The antibody here is an Fv, a heavy and a light variable domain, and its target is a transcriptional regulator from Pseudoalteromonadaceae, possibly a single domain of the full protein. Everything below about poses, contacts and binding comes from a structure prediction model; none of it has been measured in an assay. Residues are numbered sequentially along each chain.

Target: MKNNALKKAINIFGDQTSLSKAIGCSQQNISYWLKTGKVAADKVIPLERATGIPRYEFRPDIFPDDNDNNKRAA

Starting design, heavy then light chain: VH: EVQLVQSGAEVKKPGESLKISCQSSGYDFGDYYRGWVRQMPGKGLEWMGIINLYVNLPRYSPSFQGQVTISADKSISTAYLQWSSLKASDTAMYYCVRLRISSKNVFLAYWGQGTLVTVSS VL: AIQLTQSPSSLSASVGDRVTITCRASQGGIDDVAWYQQKPGKAPKLLIYDESYKPSGVPSRFSGSGSGTDFTLTISSLQPEDFATYYCQQDERLVLTFGGGTKVEIK

Backbone model:
């Protein structure tokens, strides 16, 4: 799903401005990523740290889903 | 192996302060949050709040805002729950939890053994 | 805030029975709920997350389903060790809400 992780991140912080301050970017950066569906590569780890959302939910093309066997049903 | 080890049971009087702890070990993906859940005797589960260990920012359930303090010491992987003045109604089991967060939900992947707090005259 | 209402609050069933527990949200917009099992004297443990995904070691007889405001936990063939209280849970901006619990007793 396009933008689900970024939308969750914004929701956790309340608005785009609050999230941008937490990860060291501008609100305009976040608005741009919502349009493109693609968070900047160098902000993925800051996003994970600030929100707890796994890096592979933001950029699976860079960070493959390390499929945790303990997390999926048989 | 992920473990959450909580401090031992407490017997306190009303008006006393208390700080209980939860030390975590083991790695799990997305290990940034610690939370607290209250269970009053014979009752269900109540969310108290969480702290993000990396940004050191607590967030409280509205029911618990101003009633407790959630804090952490990342250097020893320990979260704390603290009361400045206990009430008899604080008698409960308190569970420490480690959260997993996804775009779809937030769930409580790991639970501590619980700390029983008894507040009585 | 979103309220979760579980039903029934308690039930008794025989080994082998199919058991269904429901969790209803007071408003829509919930993507999913998680389910927990708590045995007497023990901490709760996670059963279901992300729709119907389960941690390793959770028996195949447990399944979750639902969308919108209505979610269910199903135990396809109740076993004696399934005597427990079950809770659903959702989040809204990292404020979690639990259902009131459903106590399952084995006849």
């Amino acid at each position: 799903m396009k933008n689900n992780a970024l939308k969750k991140a914004i929701n956790i912080f309340g608005d785009q401005t609050s999230l941008s301050k937490a990860i060291g970017c501008s609100q305009q950066n976040i608005s741009y990523w919502l349009k493109t569906g693609k968070v900047a590569a160098d902000k993925v780890i800051p996003l994970e740290r600030a929100t707890g959302i796994p890096r592979y939910e933001f950029r699976p093309d860079i960070f493959p889903d390390d499929n945790d066997n303990n997390k999926r049903a048989a | 192996e992920v473990q959450l080890v909580q401090s031992g049971a407490e017997v306190k009087k009303p008006g006393e302060s208390l700080k209980i702890s939860c030390q975590s070990s083991g790695y799990d993906f997305g290990d940034y949050y610690r939370g607290w859940v209250r269970q009053m005797p014979g009752k269900g589960l109540e969310w108290m709040g969480i702290i993000n260990l990396y940004v050191n920012l607590p967030r409280y359930s509205p029911s618990f805002q101003g009633q407790v303090t959630i804090s952490a010491d990342k250097s020893i992987s320990t979260a704390y729950l603290q009361w400045s003045s206990l009430k008899a109604s604080d008698t409960a089991m308190y569970y420490c939890v480690r959260l997993r967060i996804s775009s779809k939900n937030v769930f409580l992947a790991y639970w501590g053994q619980g700390t029983l707090v008894t507040v009585s005259s | 805030a979103i309220q979760l209402t579980q039903s029934p609050s308690s039930l008794s069933a025989s080994v082998g029975d199919r058991v269904t527990i429901t969790c209803r949200a007071s408003q829509g917009g919930i993507d999913d709920v998680a389910w927990y099992q708590q045995k007497p004297g023990k901490a709760p443990k996670l059963l279901i997350y992300d729709e119907s995904y389960k941690p390793s070691g959770v028996p195949s007889r447990f399944s979750g389903s639902g969308s919108g405001t209505d979610f269910t936990l199903t135990i396809s063939s109740l076993q004696p060790e399934d005597f427990a209280t079950y809770y659903c849970q959702q989040d809204e901006r990292l404020v979690l809400t639990f259902g009131g619990g459903t106590k399952v007793e084995i006849k």

The starting design is modelled with both chains on the target, the heavy chain making most of the contacts. In CDR-H1, heavy Y32 and Y33 sit over the stretch from E48 to G52, with Y32 hydrogen-bonded to the target's E48, while heavy F29 rests on R55. In CDR-H2, heavy N52 and Y54 hydrogen-bond around R49 and A50, and heavy R59 reaches the backbone of I12. CDR-H3 places heavy I101 against G52 and I53, and heavy S103 beside N4, A5 and E57. The light chain covers the other flank: D91 forms a salt bridge with the target's K8, R93 and L94 lie on N11 and I12, and Y49 and Y53 meet R72 near the C-terminal tail.

The first round makes the substitution I101V in heavy CDR-H3. The isoleucine lies against the target's G52 and I53. Mutant I101V; the target binding is predicted to be enhanced, and the valine is carried forward. It keeps both contacts, so the contact list doesn't account for the gain. One possibility is that a slightly smaller branched side chain fits this apolar spot with less crowding.

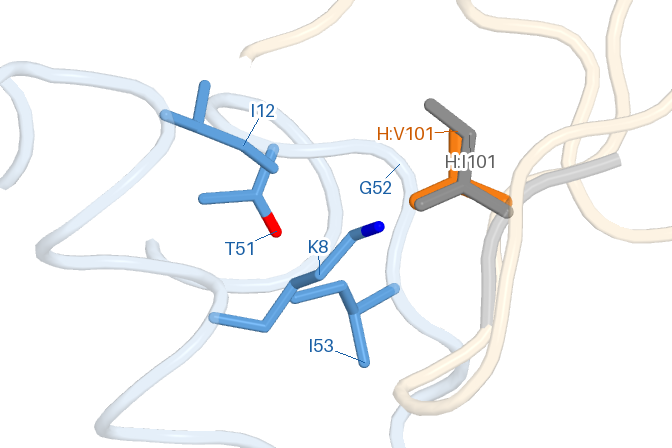
Heavy I101V in close-up, with the old side chain in gray, the new one in orange and the target's residues, including G52 and I53, in blue. Dashes in these pictures mark polar contacts in a single prediction; the text goes by what most predictions agree on, which may be fewer bonds.

Next comes N52H in heavy CDR-H2, where the asparagine side chain hydrogen-bonds to the backbone of the target's R49 and A50. N52H may render the binder, relative to the incumbent, more potent at binding the target, according to the model, and it becomes part of the new incumbent. The histidine keeps the hydrogen bond to the R49 backbone but not the one to A50, and light P55 now rests on the target's A74. The larger ring may simply fill this site better, though the contacts alone don't settle it.

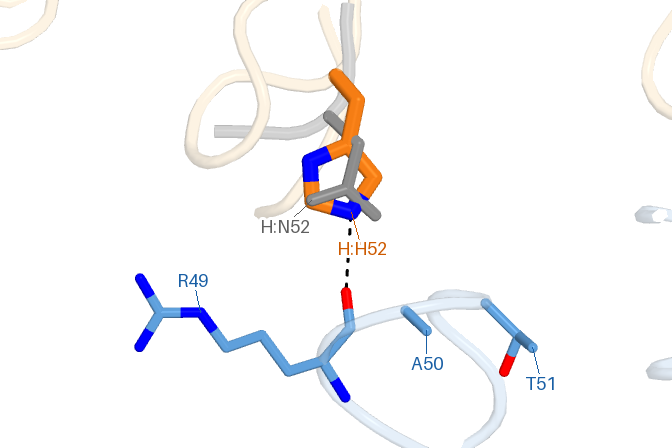
Heavy N52H in close-up, with the target's R49, A50 and T51 drawn.

The third round takes L57F, also in heavy CDR-H2. This leucine has no steady contact with the target. Swap in L57F and the binder is predicted to end up binding just like the incumbent, which stays as it is. The phenylalanine finds no steady contact either. The contact between light P55 and the target's A74 drops out of the model without a visible cost, so it is probably a minor one.

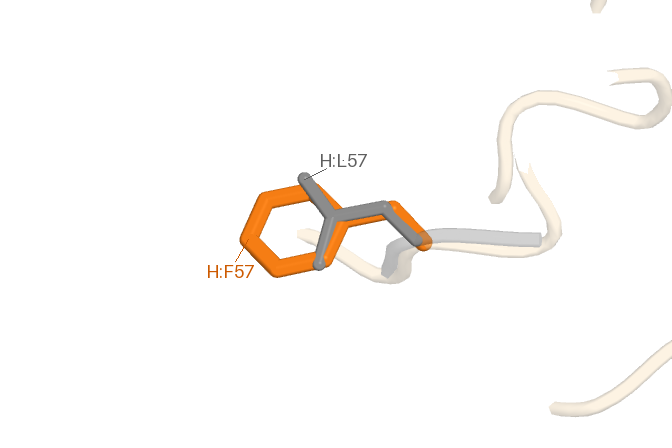
Heavy L57F in close-up; no target residue is close enough to be drawn.

K104Y follows, in heavy CDR-H3. The lysine makes no steady contact with the target. Should K104Y be made, recognition of the target will, by prediction, continue unaltered, and the incumbent stands. The tyrosine also goes without a steady partner. Trading a positive charge for an aromatic ring probably matters little where neither side chain engages the surface.

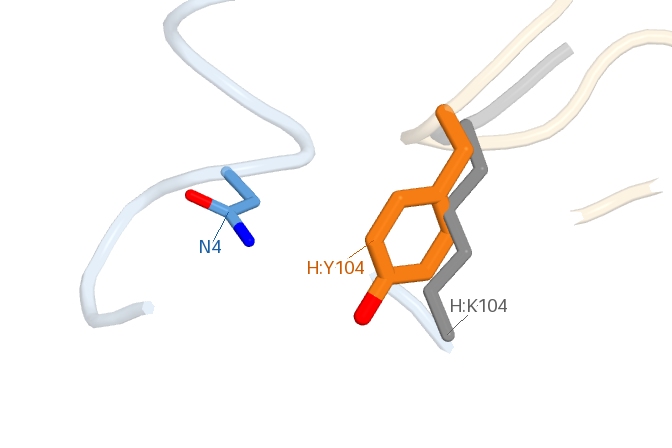
Heavy K104Y in close-up, with the target's N4 drawn.

The fifth round tests Y33W in heavy CDR-H1. In the incumbent, the tyrosine lies on the target's T51 and its side chain hydrogen-bonds to the T51 backbone. As far as binding the target goes, Y33W is predicted to be detrimental, and it is dropped. The tryptophan keeps that hydrogen bond and moves onto I12, and light Y53 picks up R72. Neighboring heavy Y32, however, loses its hydrogen bond to E48 and its packing on E48 and G52. The bulkier side chain probably disturbs its neighbor more than its own new contact repays.

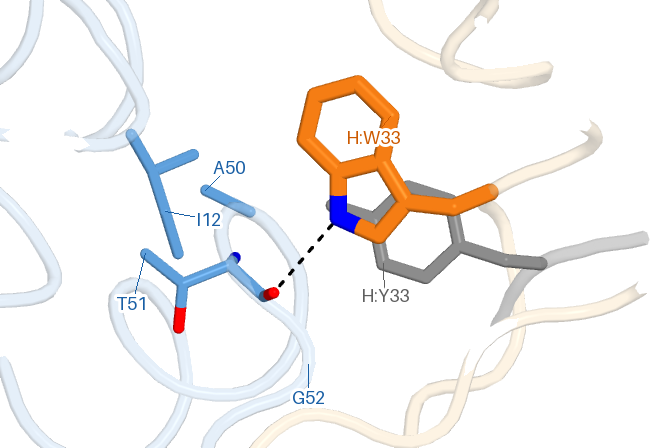
Heavy Y33W in close-up, with the target's I12, A50, T51 and G52 drawn.

Attention turns to the light chain with R93N in CDR-L3. The arginine lies along the target's N11. Mutant R93N; the target binding is predicted to be greatly diminished, and the incumbent remains. The asparagine has only a marginal contact with N11, and the whole pose shifts: heavy Y32 comes off G52, heavy Y54 off R49 and light P55 off A74. The likely reason is reach, since asparagine is much shorter than arginine and also lacks its charge.

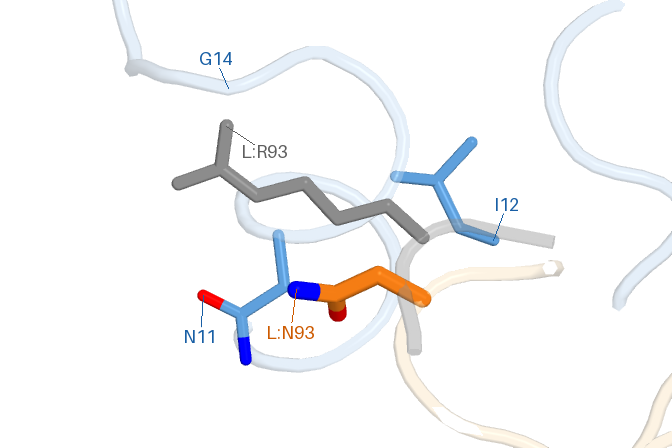
Light R93N in close-up, with the target's N11, I12 and G14 drawn.

Y27V is the next substitution, at the start of heavy CDR-H1. The tyrosine there has no steady contact with the target. Y27V may render the binder, relative to the incumbent, equally potent at binding the target, as the model sees it, and nothing is carried forward. Valine makes no steady contact either, which suggests that the aromatic ring was doing little for recognition.

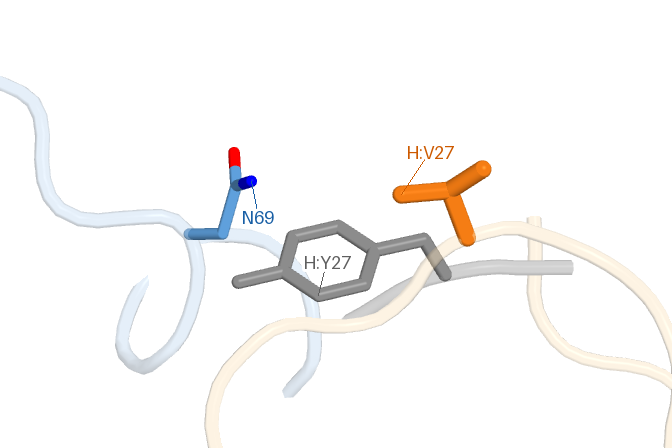
Heavy Y27V in close-up, with the target's N69 drawn.

The same position then receives a charge, Y27E, again replacing a tyrosine that touches nothing steadily. Swap in Y27E and the binder is predicted to end up binding just like the incumbent, which is kept. The glutamate has no steady contact with the target. Aromatic, aliphatic and acidic side chains all give about the same result here, as one would expect of a position outside the working interface.

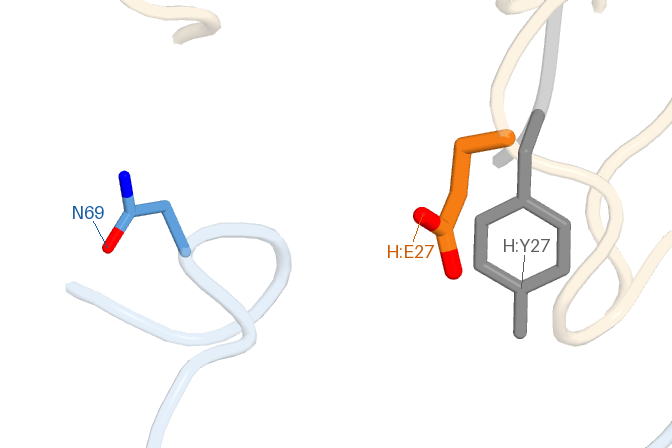
Heavy Y27E in close-up, with the target's N69 drawn.

The ninth round makes S102R in heavy CDR-H3. The serine makes only fleeting contact with the target's K8, P54 and E57. Should S102R be made, recognition of the target will improve, by prediction, and the arginine joins the incumbent. Its side chain lies on P54 and hydrogen-bonds to the backbone of A73, while light Y49 gains contact with A73 and light Y53 with R72. The long, polar arginine probably helps by reaching a part of the target that serine is too short to engage.

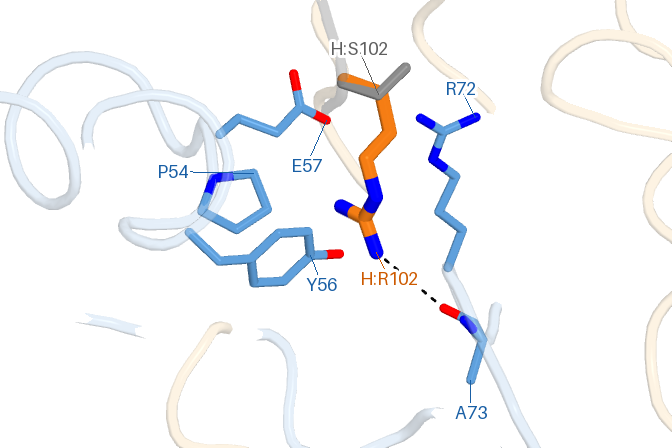
Heavy S102R in close-up, with the target's P54, Y56, E57, R72 and A73 drawn.

One residue along, the substitution is S103K. The serine lies on the target's N4 and hydrogen-bonds to E57 through both its backbone and its side chain. As far as binding the target goes, S103K is predicted to be detrimental, and the serine stays. The lysine touches N4, A5 and E57 and retains the backbone hydrogen bond, but the side-chain hydrogen bond is gone, and light Y49 and Y53 lose their contacts with A73 and R72. An opposite charge near E57 evidently doesn't compensate in the model; the longer side chain may be too large for this snug position.

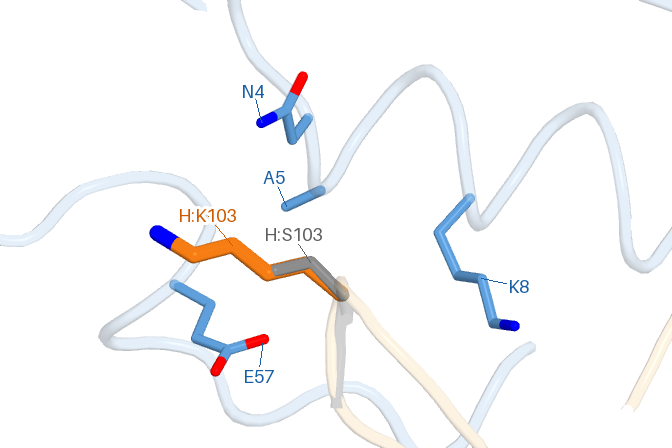
Heavy S103K in close-up, with the target's N4, A5, K8 and E57 drawn.

K104Y now returns, this time with R102 in place beside it. The lysine still has no steady contact with the target. Mutant K104Y; the target binding is predicted to be preserved, and the incumbent is unchanged. The tyrosine comes only marginally near E57, and heavy S103 adds a contact with A5. Neither amounts to a predicted gain, in keeping with a position that is largely indifferent in both settings.

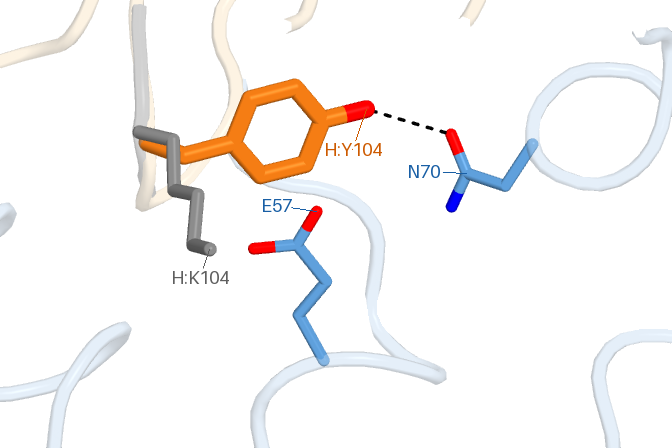
Heavy K104Y in close-up, in the design carrying R102, with the target's E57 and N70 drawn.

V106W comes next, deeper in heavy CDR-H3, where the valine makes slight contact with the target's K8. V106W may render the binder, relative to the incumbent, far less potent at binding the target, the model suggests, and it is rejected. The model offers no trustworthy pose for this variant, so there are no new contacts to interpret. Size is the natural suspect, since tryptophan is far bulkier than valine.

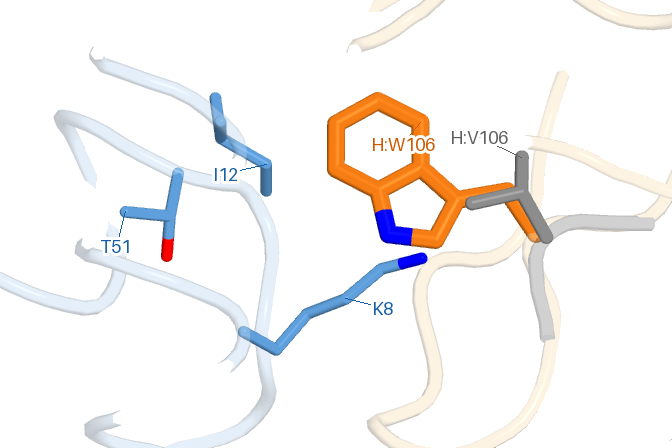
Heavy V106W laid onto the earlier design's pose, with the target's K8, I12 and T51 drawn.

Back in heavy CDR-H1, the substitution is D28T. The aspartate makes no steady contact with the target. Swap in D28T and the binder is predicted to end up binding just like the incumbent, which carries on. Threonine has no steady contact either, so losing the negative charge probably goes unnoticed by the target.

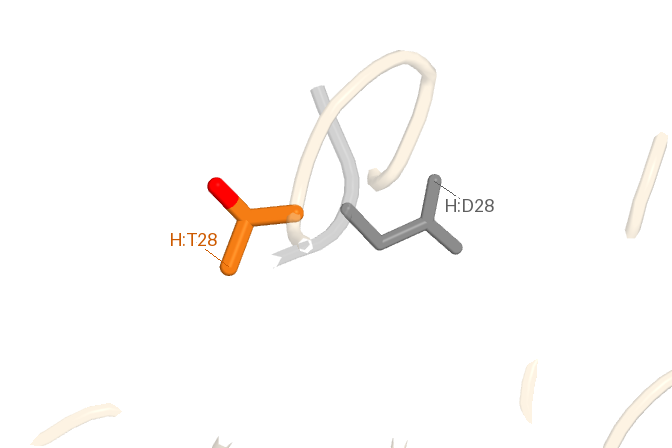
Heavy D28T in close-up; no target residue is close enough to be drawn.

The fourteenth round revisits heavy position 102 with R102D. The arginine lies on the target's P54 and hydrogen-bonds to the backbone of A73. Should R102D be made, recognition of the target will deteriorate badly, by prediction, so the arginine is retained. The pose shifts, and the aspartate sits near E57, another negative charge. Light Y49 loses A73, while heavy F29 gains P54 and heavy S103 gains A5. Repulsion from E57, together with the loss of arginine's reach, is the likely reason.

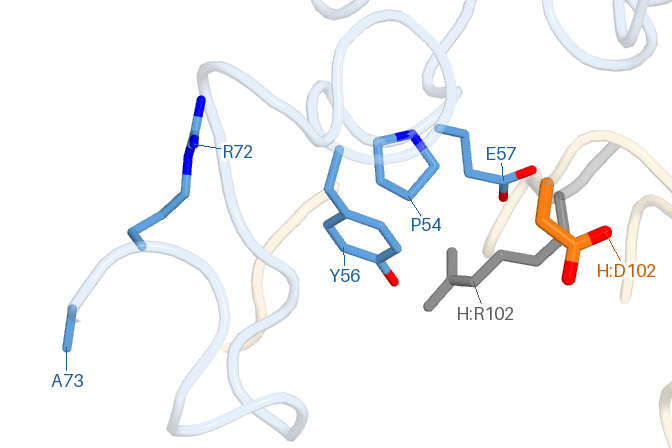
Heavy R102D in close-up, with the target's P54, Y56, E57, R72 and A73 drawn.

H52D returns to heavy CDR-H2, where the histidine hydrogen-bonds to the backbone of the target's R49. As far as binding the target goes, H52D is predicted to be strongly detrimental, and histidine stays. No reliable pose emerges, so the contacts can't say what fails. The shorter, negatively charged aspartate is presumably a poor substitute at a site where histidine, and asparagine before it, could hydrogen-bond to the target's backbone.

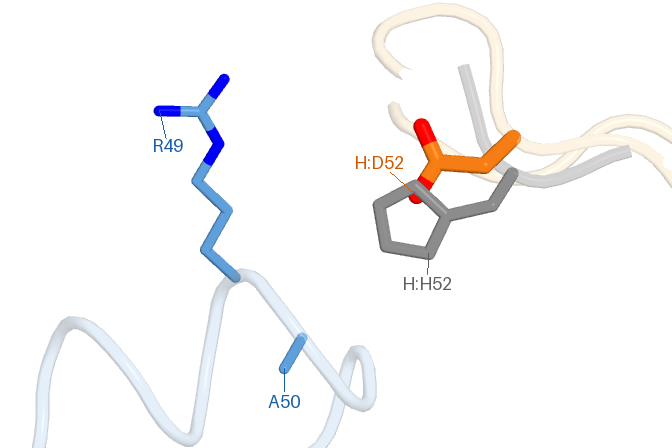
Heavy H52D laid onto the earlier design's pose, with the target's R49 and A50 drawn.

The last round is V101A in heavy CDR-H3. The valine lies against the target's G52 and I53. Mutant V101A; the target binding is predicted to be greatly diminished, and the valine is kept. Alanine still touches I53 but not G52, and heavy Y32 loses its contacts with E48 and G52. New contacts appear elsewhere, from heavy V106 to I12 and from light E92 and R93 to N11 and the G14 backbone, but they don't make up the difference. Alanine is probably too small to fill the space.

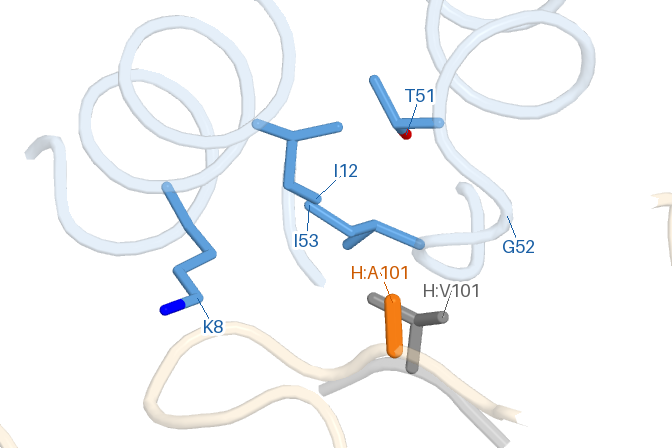
Heavy V101A in close-up, with the target's K8, I12, T51, G52 and I53 drawn.

The overall best is therefore the incumbent from the ninth round, which carries heavy I101V, N52H and S102R. It is predicted to bind far better than the starting design, with a confidently modelled interface.

Final design, heavy then light chain: VH: EVQLVQSGAEVKKPGESLKISCQSSGYDFGDYYRGWVRQMPGKGLEWMGIIHLYVNLPRYSPSFQGQVTISADKSISTAYLQWSSLKASDTAMYYCVRLRVRSKNVFLAYWGQGTLVTVSS VL: AIQLTQSPSSLSASVGDRVTITCRASQGGIDDVAWYQQKPGKAPKLLIYDESYKPSGVPSRFSGSGSGTDFTLTISSLQPEDFATYYCQQDERLVLTFGGGTKVEIK

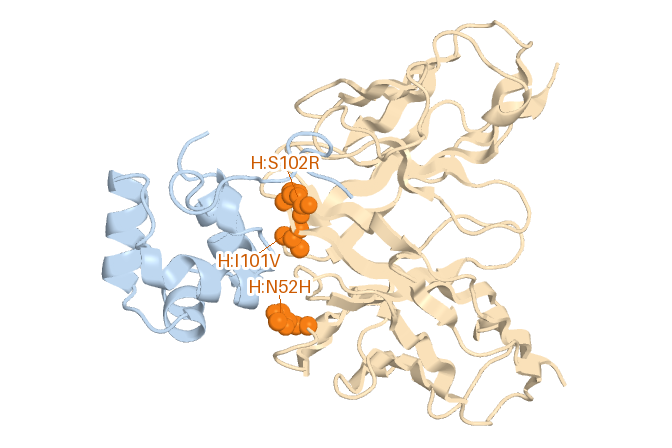
The whole final complex, with the target in pale blue, the binder in pale orange and the side chains that differ from the start as orange spheres.

For this target, the predictions favor a binder whose heavy chain grips the E48 to P54 stretch while CDR-H3 and the light chain reach toward the C-terminal tail. Heavy 101 wants a mid-sized, branched apolar side chain against G52 and I53: valine is preferred to isoleucine, and alanine is much too small. Heavy 52 wants a neutral or weakly basic polar side chain facing the R49 backbone, histidine ahead of asparagine, and not aspartate. Heavy 102 rewards a long, positively charged side chain that can reach P54 and A73; serine does less, and an acid beside E57 is costly.

Other positions are best left as they are. Heavy 33 favors tyrosine over tryptophan, heavy 103 favors a small serine beside E57 over lysine, and heavy 106 doesn't tolerate tryptophan. Light 93 needs arginine's length or charge along N11, though the single variant tried there can't say which. Heavy Y32, Y54 and R59 and light D91 and L94 also make contacts in the final model, but none was ever substituted, so their importance is inferred from position alone. Heavy 27, 28, 57 and 104 accept the changes tried without a predicted gain or loss, which leaves them free for other purposes. What to avoid is added bulk where the fit is already close, and negative charge at heavy 52 or near E57.